Designing a minibinder for dTTP/UTP pyrophosphatase

How does a small protein grip a surface where acidic and basic side chains lie among hydrophobic ones and exposed backbone? Burying a polar group costs it its contacts with water, and the binder has to repay that cost. This is the problem posed by a site on dTTP/UTP pyrophosphatase from Lachnoclostridium phytofermentans. All structures and binding outcomes here are computed, not measured.

Target sequence: MYQIVLASGSPRRKEILSQVGINFTVCVSNMEEITSETLPENIVMELSKMKAHDIAKQYETNTIIIGSDTIVAYKNQILGKPKNEDHAKEMLQLLSGVTHEVYTGVTVIIKNDSGEVEERTFFEISKVTVSDLTEEEIMDYIKSKEPMDKAGAYAVQGRFAAHVTRIEGDYYTIVGLPIARLYQEVKKFGIDLVKQM

Starting binder, 91 residues: SAAEEVEAERQALAAKFRAYLDRRPERDQGLTDALKKIQEEAFDFFMEREGGGRRIILGFPAGMDLADLSPRQQRVFKRLAELFQEFLAEQ

Co-folded model of the target and the binder:
């Protein structure tokens, strides 16, 4: 019997775990998360490790800690949150009419009842295709304020859904937690995430 | 706005890091010169707030990959990353 701890304050990651029926608590790291990795897959894996390891310090036994990190990239350029509305416009123009990539890294730390530790880190990548956006569509979306706290200046679950014409790969990777891969990886340790606490 | 506040914090942190480097010269002059050059040309960081902490990705401006650097440049970048982490620990 394991308690499950999500090392993330992301509402979207919480919703994914709840949707699947996983019982969990949230514990968010306050440490500075720093990486010098440059490839998107390495960045998200390293940052997911940092989150999981920081929170794991608080638990000795019978705990599964899940850390995750997500980035939006186009031609290896990382697209963070917009600095302002002009930057949001530039980002949306860059994504207009092209296929970009979303990377999510996950680290799972499993501490059993004797304090033995197992760790698994992986990433998933999904491709997102955006229709040709008009100037008006971009400016209307920016007026909604939805882009301003989102990597890549958009959220697939919100108003921008009208402009996403194709998804290749795992939808939940785009949202922020590749739940199917996570479930299967933990299952390799003989653990059913849905049947814990 | 929250985005403008985060950018202002990033700029302030960059300025403090530059001052930190000026106060703590590297003992190897050749490495010091390389650190200065990489910092001026390509050292950057991406910063966001998450939870109570900051999420920082040290890297090069758009399109540049660590693998495209010479071995010496890679060593300089990694040394800058180490110094930045030491700087943050002292804040």
């Amino acid at each position: 019997m394991y308690q499950i701890v999500l090392a993330s304050g992301s509402p979207r990651r919480k919703e994914i775990l709840s949707q699947v029926g996983i019982n969990f608590t949230v514990c968010v790291s306050n440490m500075e998360e720093i990486t010098s990795e440059t490839l998107p897959e390495n960045i998200v894996m390293e940052l997911s490790k940092m989150k999981a390891h920081d929170i794991a310090k608080q638990y000795e036994t019978n705990t599964i800690i899940i850390g995750s990190d997500t980035i939006v990239a186009y031609k290896n350029q990382i697209l963070g949150k917009p600095k302002n509305e002009d930057h949001a416009k530039e980002m949306l123009q860059l994504l207009s009419g092209v296929t970009h990539e979303v990377y999510t890294g996950v680290t799972v730390i499993i501490k059993n009842d004797s304090g033995e530790v197992e760790e698994r880190t992986f990433f998933e990548i999904s491709k997102v295709t955006v229709s040709d956006l008009t100037e008006e569509e971009i400016m209307d979306y920016i007026k909604s304020k939805e882009p301003m706290d989102k990597a890549g200046a958009y959220a697939v679950q919100g108003r921008f859904a009208a402009h996403v014409t194709r998804i290749e790969g795992d939808y939940y990777t785009i949202v922020g937690l590749p739940i199917a891969r996570l479930y299967q990886e933990v299952k390799k340790f003989g653990i059913d995430l849905v049947k814990q606490m | 706005s929250a985005a403008e506040e985060v950018e202002a914090e990033r700029q302030a942190l960059a300025a403090k890091f530059r001052a930190y480097l000026d106060r703590r010269p590297e003992r190897d002059q050749g490495l010091t010169d390389a650190l200065k050059k990489i910092q001026e040309e390509a050292f950057d960081f991406f910063m966001e707030r998450e939870g109570g902490g900051r999420r920082i990705i040290l890297g090069f401006p758009a399109g540049m990959d660590l693998a495209d650097l010479s071995p010496r440049q890679q060593r300089v970048f990694k040394r800058l990353a180490e110094l930045f982490q030491e700087f943050l620990a002292e804040q």

Each variant is made from the best design so far, initially the starting binder, and compared with it. Mutations are always in the binder, and target residues are identified as such.

Variant 1. Problem: Does the variant with Arg54 to Trp and Leu58 to Gln gain or lose affinity? Solution: It loses a great deal of predicted affinity. In the binder's second strand, Arg54 forms a salt bridge with target Glu32, and Leu58 rests against target Ser36. The variant cannot be placed reliably on the target. Losing the charge pair or making a hydrophobic position polar could each be responsible.

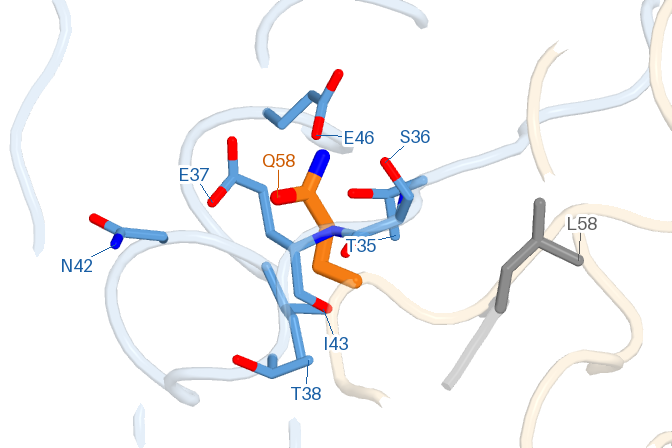
Leu58 to Gln, overlaid on the earlier pose near target Thr35, Ser36 and Glu37, with the old side chain gray, the new one orange and target residues blue. Throughout, dashed lines are the polar contacts of just the one model drawn; the description keeps to bonds found in a majority of the models.

Variant 2. Problem: Is Ile57 to Leu with Leu88 to Gln deleterious to binding? Solution: Yes, it is predicted to be severely deleterious. Ile57, in the second strand, fits against target Thr35, Ile43 and Leu47, while Leu88, in the third helix, covers target Ile34. No dependable complex emerges for the variant. Altered shape at one hydrophobic contact, or polarity at the other, probably spoils the fit.

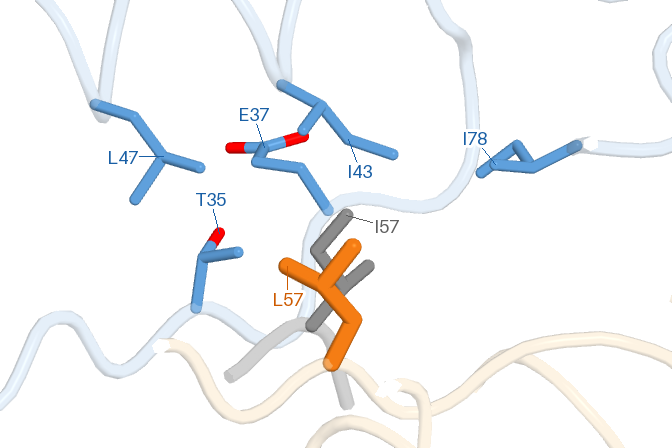
Ile57 to Leu, beside target Thr35, Ile43 and Leu47.

Variant 3. Problem: Does Phe46 to Gln with Leu58 to Ile enhance affinity over the best design so far? Solution: Yes, predicted affinity is greatly enhanced, and both mutations are carried forward. In the first strand, Phe46 lies against target Gly80, whereas Gln46 hydrogen-bonds to the backbone of target Ile78. Ile58 keeps the backbone bond to target Thr35 and the contact with target Ser36, and adds packing against that threonine. An amide suits exposed backbone and isoleucine suits a strand, so either may outweigh the loss of binder Leu66's packing against target Thr38.

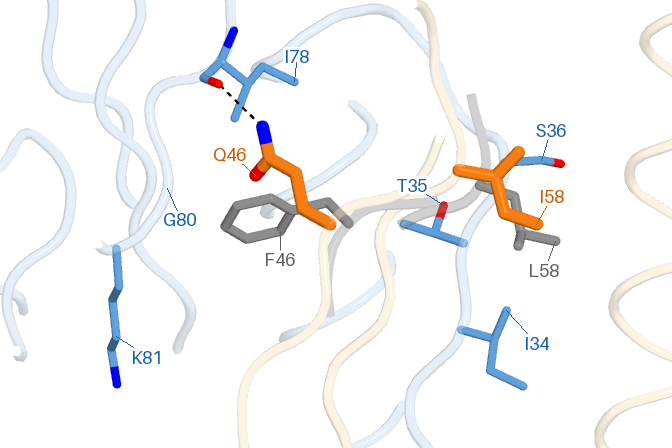
Phe46 to Gln and Leu58 to Ile, with target Thr35, Ser36, Ile78 and Gly80.

Variant 4. Problem: Does Gly51 to His improve binding, or is it a liability? Solution: It is a predicted liability. This loop glycine only grazes target Val28, Ser29 and Asn30. Histidine reaches target Gly9, but two backbone hydrogen bonds disappear, from binder Gly52 to target Asn30 and from binder Arg54 to target Glu32. The loop may need glycine's flexibility to position them.

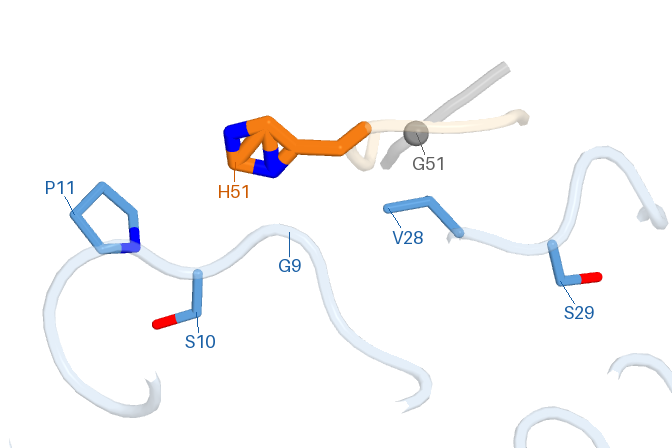
Gly51 to His, near target Gly9, Val28 and Ser29.

Variant 5. Problem: If you try Ala3 to Lys, what outcome do you anticipate? Solution: A decline in predicted binding. Ala3, in the first helix, sits at the edge of target Pro82, Lys83 and Met148. Lysine packs against that methionine and hydrogen-bonds to its backbone, so the contacts alone do not explain the decline. Placing a positive charge near target Lys83 is one possible cost.

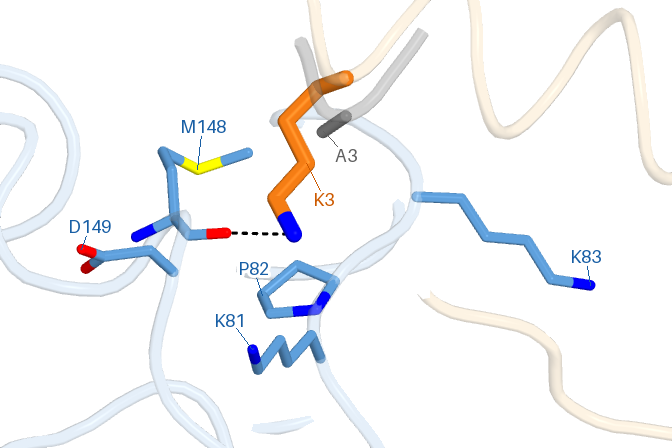
Ala3 to Lys, facing target Pro82, Lys83 and Met148.

Variant 6. Problem: Is Arg49 to Ile harmful or helpful to the complex? Solution: Very harmful, according to the prediction. Arg49, in the first strand, makes only glancing contact with target Lys81, yet the variant has no trustworthy bound arrangement. So faint a contact cannot explain the loss, and the arginine may instead support the binder's own structure.

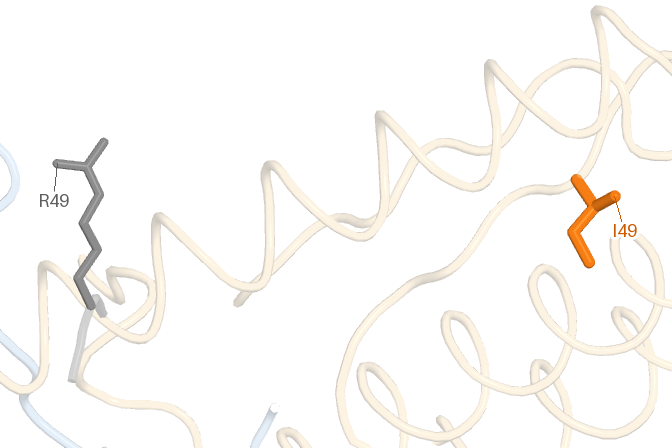
Arg49 to Ile, overlaid on the earlier pose, with no target residue near enough to draw.

Variant 7. Problem: Does the variant with Ala62 to Pro and Gln85 to Lys gain or lose affinity? Solution: It gains predicted affinity, and both mutations are kept. Loop position 62 brushes target Gln77 before and after. In the third helix, Lys85 retains glutamine's packing against target Ile34 and adds a hydrogen bond to target Ser36, while binder Asp65 stops packing against target Asn76. The gain could come from the new bond, a loop stiffened by proline, or both.

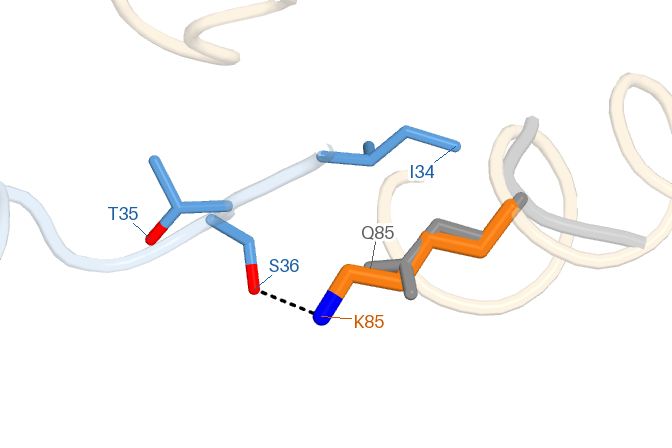
Gln85 to Lys, beside target Ile34, Thr35 and Ser36.

Variant 8. Problem: Is Phe77 to Trp deleterious to binding? Solution: No, it is predicted to be advantageous and is carried forward. Phe77, in the third helix, has no consistent contact with the target, but tryptophan packs against target Thr38. Its larger ring system probably spans a gap that phenylalanine leaves open.

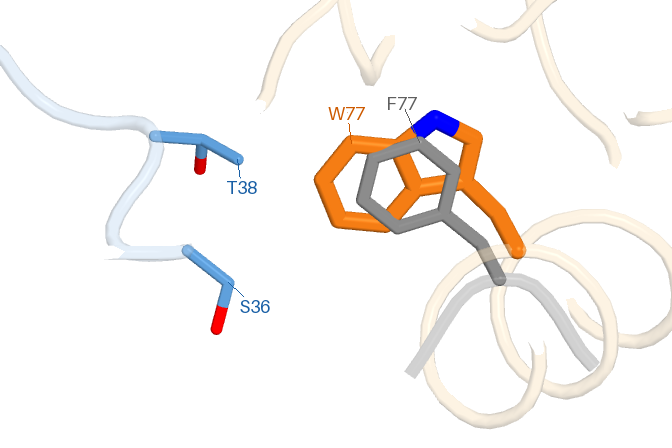
Phe77 to Trp, near target Ser36 and Thr38.

Variant 9. Problem: Does Glu82 to Thr enhance affinity over the best design so far? Solution: No, computed affinity is comparable, and Glu82 stays. This third-helix glutamate only skims target Ser36, and threonine makes no lasting contact, so little seems to be at stake.

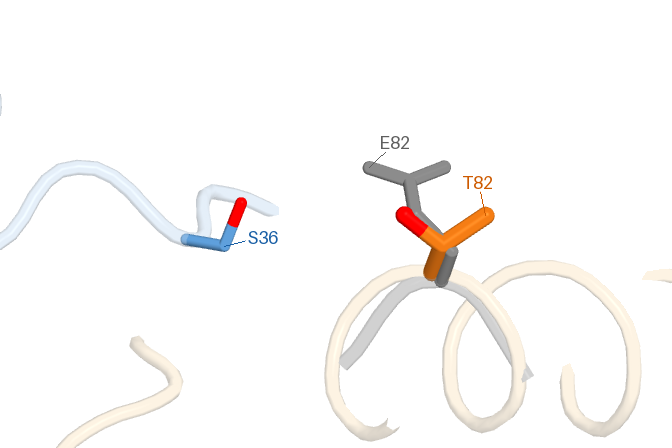
Glu82 to Thr, with target Ser36.

Variant 10. Problem: Does Gln46 to Val with Met64 to Leu improve binding, or is it a liability? Solution: It is a major predicted liability. Valine cannot make glutamine's side-chain hydrogen bond to target Ile78, and it scarcely reaches that residue or target Gly80. Loop position 64 has no stable target contact in either form. Elsewhere, binder Ile58 gains contact with target Ile34, while binder Trp77 loses target Thr38. The missing hydrogen bond is a plausible cause, although the mutations are not tested separately.

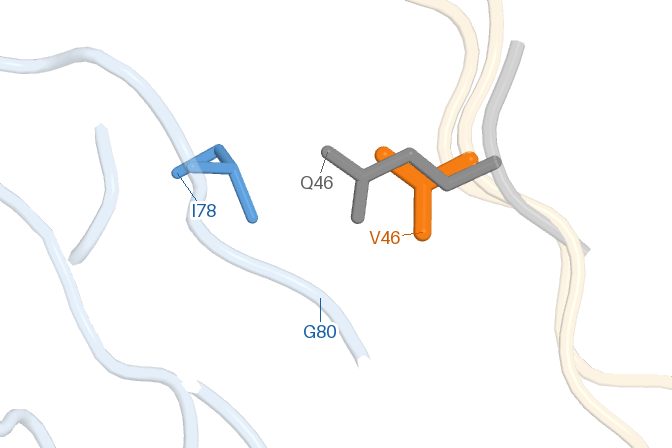
Gln46 to Val, beside target Ile78 and Gly80.

Variant 11. Problem: What do you anticipate for binding if you try Glu50 to Leu? Solution: Essentially no predicted change, so Glu50 stays. This first-strand glutamate forms a salt bridge with target Lys51 but also lies near the target's acidic Glu33 and Asp69. Leucine merely grazes target Glu33. Removing attraction and repulsion together may leave the balance intact.

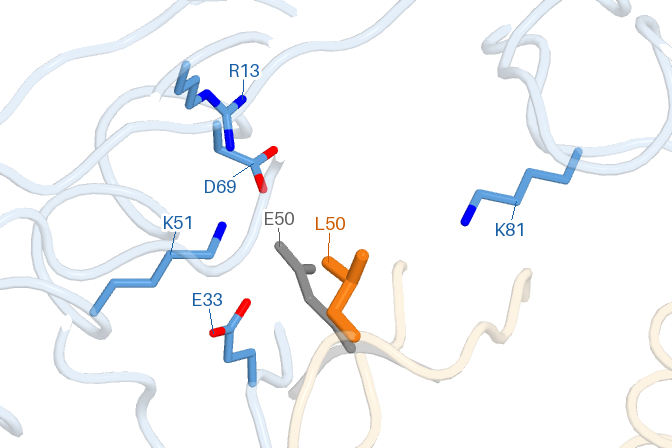
Glu50 to Leu, among target Glu33, Lys51 and Asp69.

Variant 12. Problem: Is Ala3 to Val with Glu50 to Ala harmful or helpful to the complex? Solution: Neither, as the pair is modelled as roughly neutral, and it is not kept. Val3 turns alanine's marginal contacts with target Lys83 and Met148 into packing, without adding charge. Ala50 gives up glutamate's mixed charge interactions and just reaches target Ser29. Both effects may be small, or they may cancel.

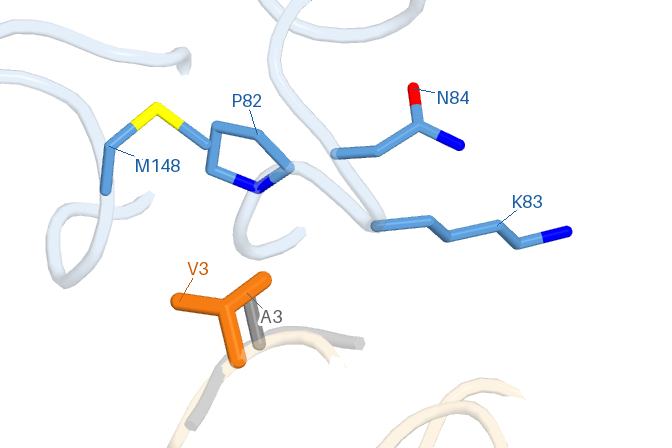
Ala3 to Val, facing target Lys83 and Met148.

Variant 13. Problem: Does the variant with Ile58 to Pro and Leu66 to Lys gain or lose affinity? Solution: It loses heavily in predicted affinity. Pro58 still packs against target Thr35 and Ser36, but proline has no amide hydrogen, and the backbone bond to that threonine is gone. Loop residue 66 trades a faint contact with target Thr38 for packing against target Asn76. Contacts shift elsewhere too: binder Lys78 gains a salt bridge with target Glu37, for example, while binder Phe60 leaves target Thr38 and binder Lys85 loses its bond to target Ser36. Broken strand pairing is the likeliest cause, though Lys66 may contribute.

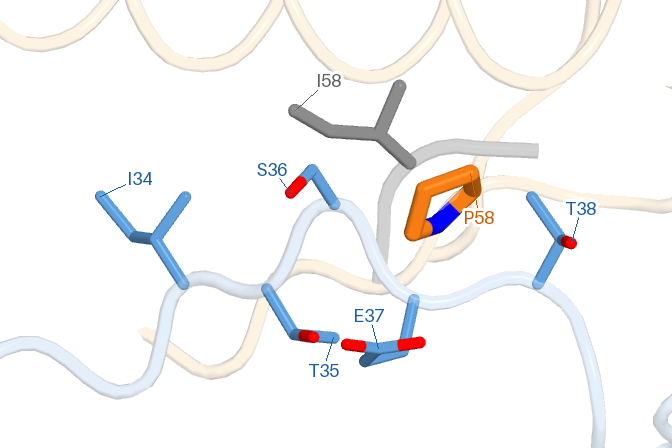
Ile58 to Pro, alongside target Ile34, Thr35 and Ser36.

Variant 14. Problem: Is Phe60 to Glu with Glu82 to Asn deleterious to binding? Solution: Yes, it is predicted to be deleterious. The loop residue Phe60 lies against target Thr38, which glutamate hardly reaches, and Asn82 drops a marginal contact with target Ser36. Since position 82 tolerates threonine, the lost aromatic packing is the stronger suspect.

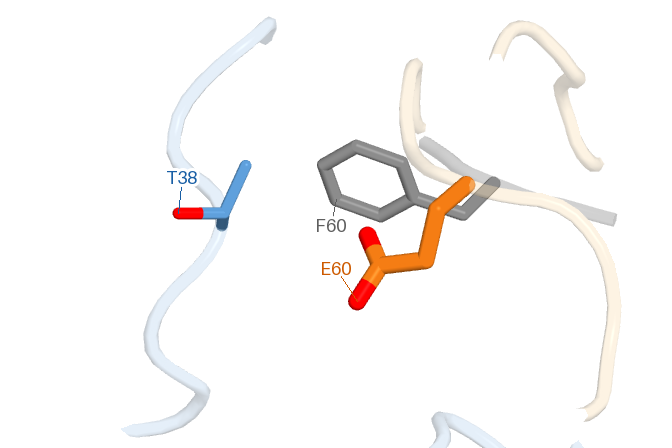
Phe60 to Glu, beside target Thr38.

Variant 15. Problem: Does Arg10 to Pro with Arg54 to Gln enhance affinity over the best design so far? Solution: No, predicted affinity is sharply diminished. Arg10, in the first helix, lies near the like charge of target Lys83, while Arg54 pairs with target Glu32 and bonds backbone to backbone with target Glu33. The variant has no reliable placement. Proline may disrupt the helix and glutamine cannot form a salt bridge, so either could outweigh any relief from repulsion.

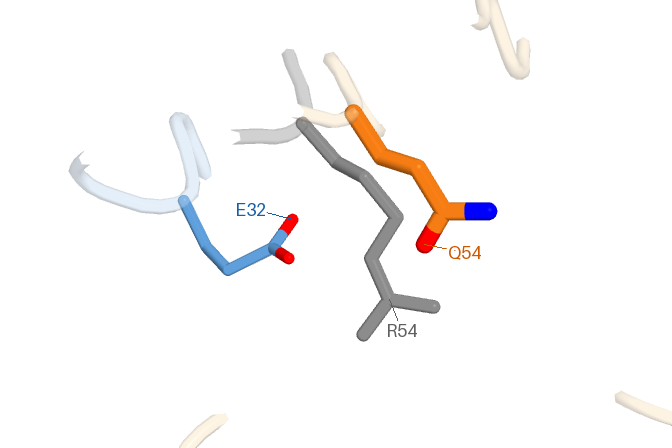
Arg54 to Gln, with target Glu32.

Variant 16. Problem: Does Glu7 to Asp with Gln46 to Met improve binding, or is it a liability? Solution: It is predicted to be a serious liability. In the first helix, the shorter Asp7 still touches target Lys83 but loses the salt bridge. Met46 packs against target Ile78 instead of hydrogen-bonding to its backbone. Packing seems a poor substitute for at least one of these polar interactions.

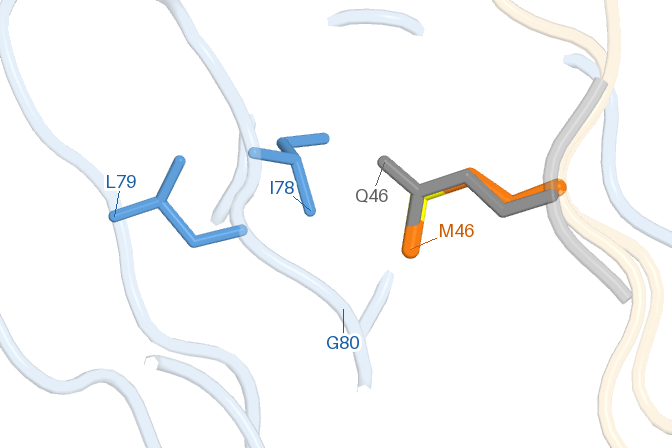
Gln46 to Met, beside target Ile78, Leu79 and Gly80.

Variant 17. Problem: If you try Glu82 to Lys, what outcome do you anticipate? Solution: Essentially no change in computed binding, and the mutation is not kept. Lysine loses glutamate's slight contact with target Ser36 and finds no steady replacement. Tolerance of a charge reversal fits a position on the fringe of the interface.

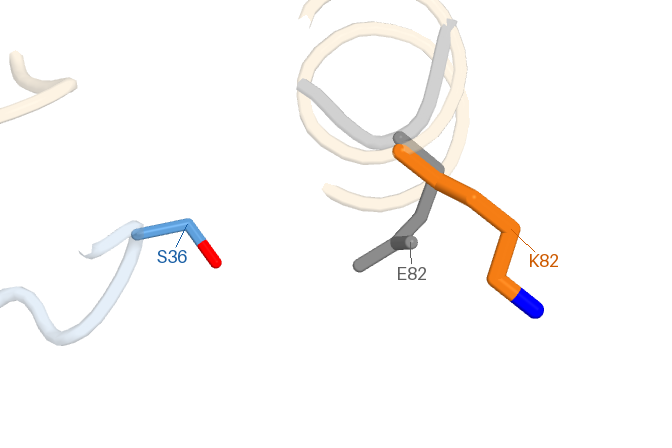
Glu82 to Lys, near target Ser36.

Variant 18. Problem: Is Ala19 to Glu with Asp65 to Ser harmful or helpful to the complex? Solution: Neither, as the prediction is roughly neutral, and the best design so far stands. Position 19, in the first helix, has no regular target contact in either form, and loop position 65 loses only a light touch on target Asn76.

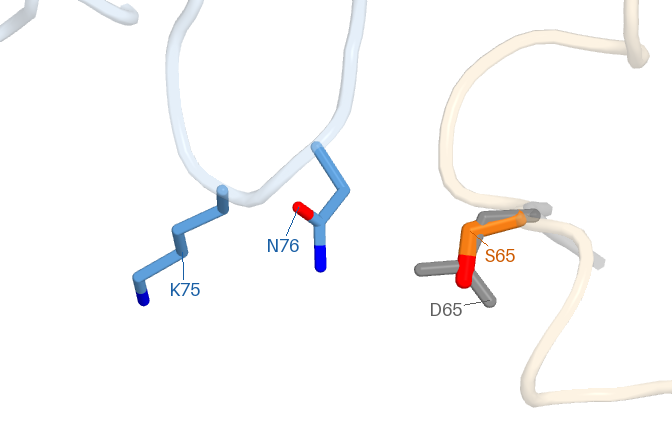
Asp65 to Ser, near target Lys75 and Asn76.

The best design overall is variant 8, which carries Phe46 to Gln, Leu58 to Ile, Ala62 to Pro, Phe77 to Trp and Gln85 to Lys. It is predicted to bind far better than the start, with a confidently modelled interface.

Final sequence: SAAEEVEAERQALAAKFRAYLDRRPERDQGLTDALKKIQEEAFDFQMEREGGGRRIIIGFPPGMDLADLSPRQQRVWKRLAELFKEFLAEQ

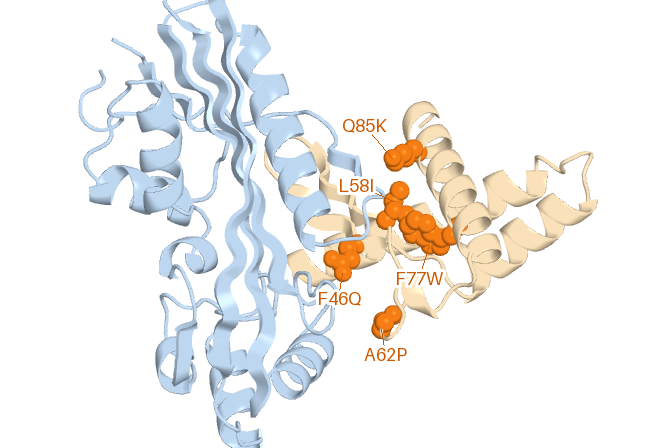
The whole final complex, with the target pale blue, the binder pale orange and side chains that differ from the start as orange spheres.

The predictions favor a binder whose second strand pairs with the backbone of target Glu33 and Thr35. Along that strand, Arg54 and Arg55 supply positive charges for target Glu32 and Asp69, and isoleucines at 56 to 58 supply branched hydrophobic packing. Nearby, aromatic residues at binder positions 60 and 77 cover target Thr38, binder Leu88 covers target Ile34, and binder Lys85 bonds to target Ser36. The other contact region appears to want polar side chains with enough reach: binder Gln46 and Glu48 for the backbone of target Ile78 and Lys81, and binder Glu7 for target Lys83. Many of these preferences rest on paired mutations or on modelled contacts alone.

Binder positions 19, 50, 65 and 82 tolerate the changes seen in the neutral variants. The predictions argue against lysine at 3, histidine in place of the loop glycine at 51, and isoleucine in place of Arg49. With less certainty about the individual cause, they also disfavor proline in the pairing strand, loss of the positive charge at 54, and hydrophobic side chains at 46.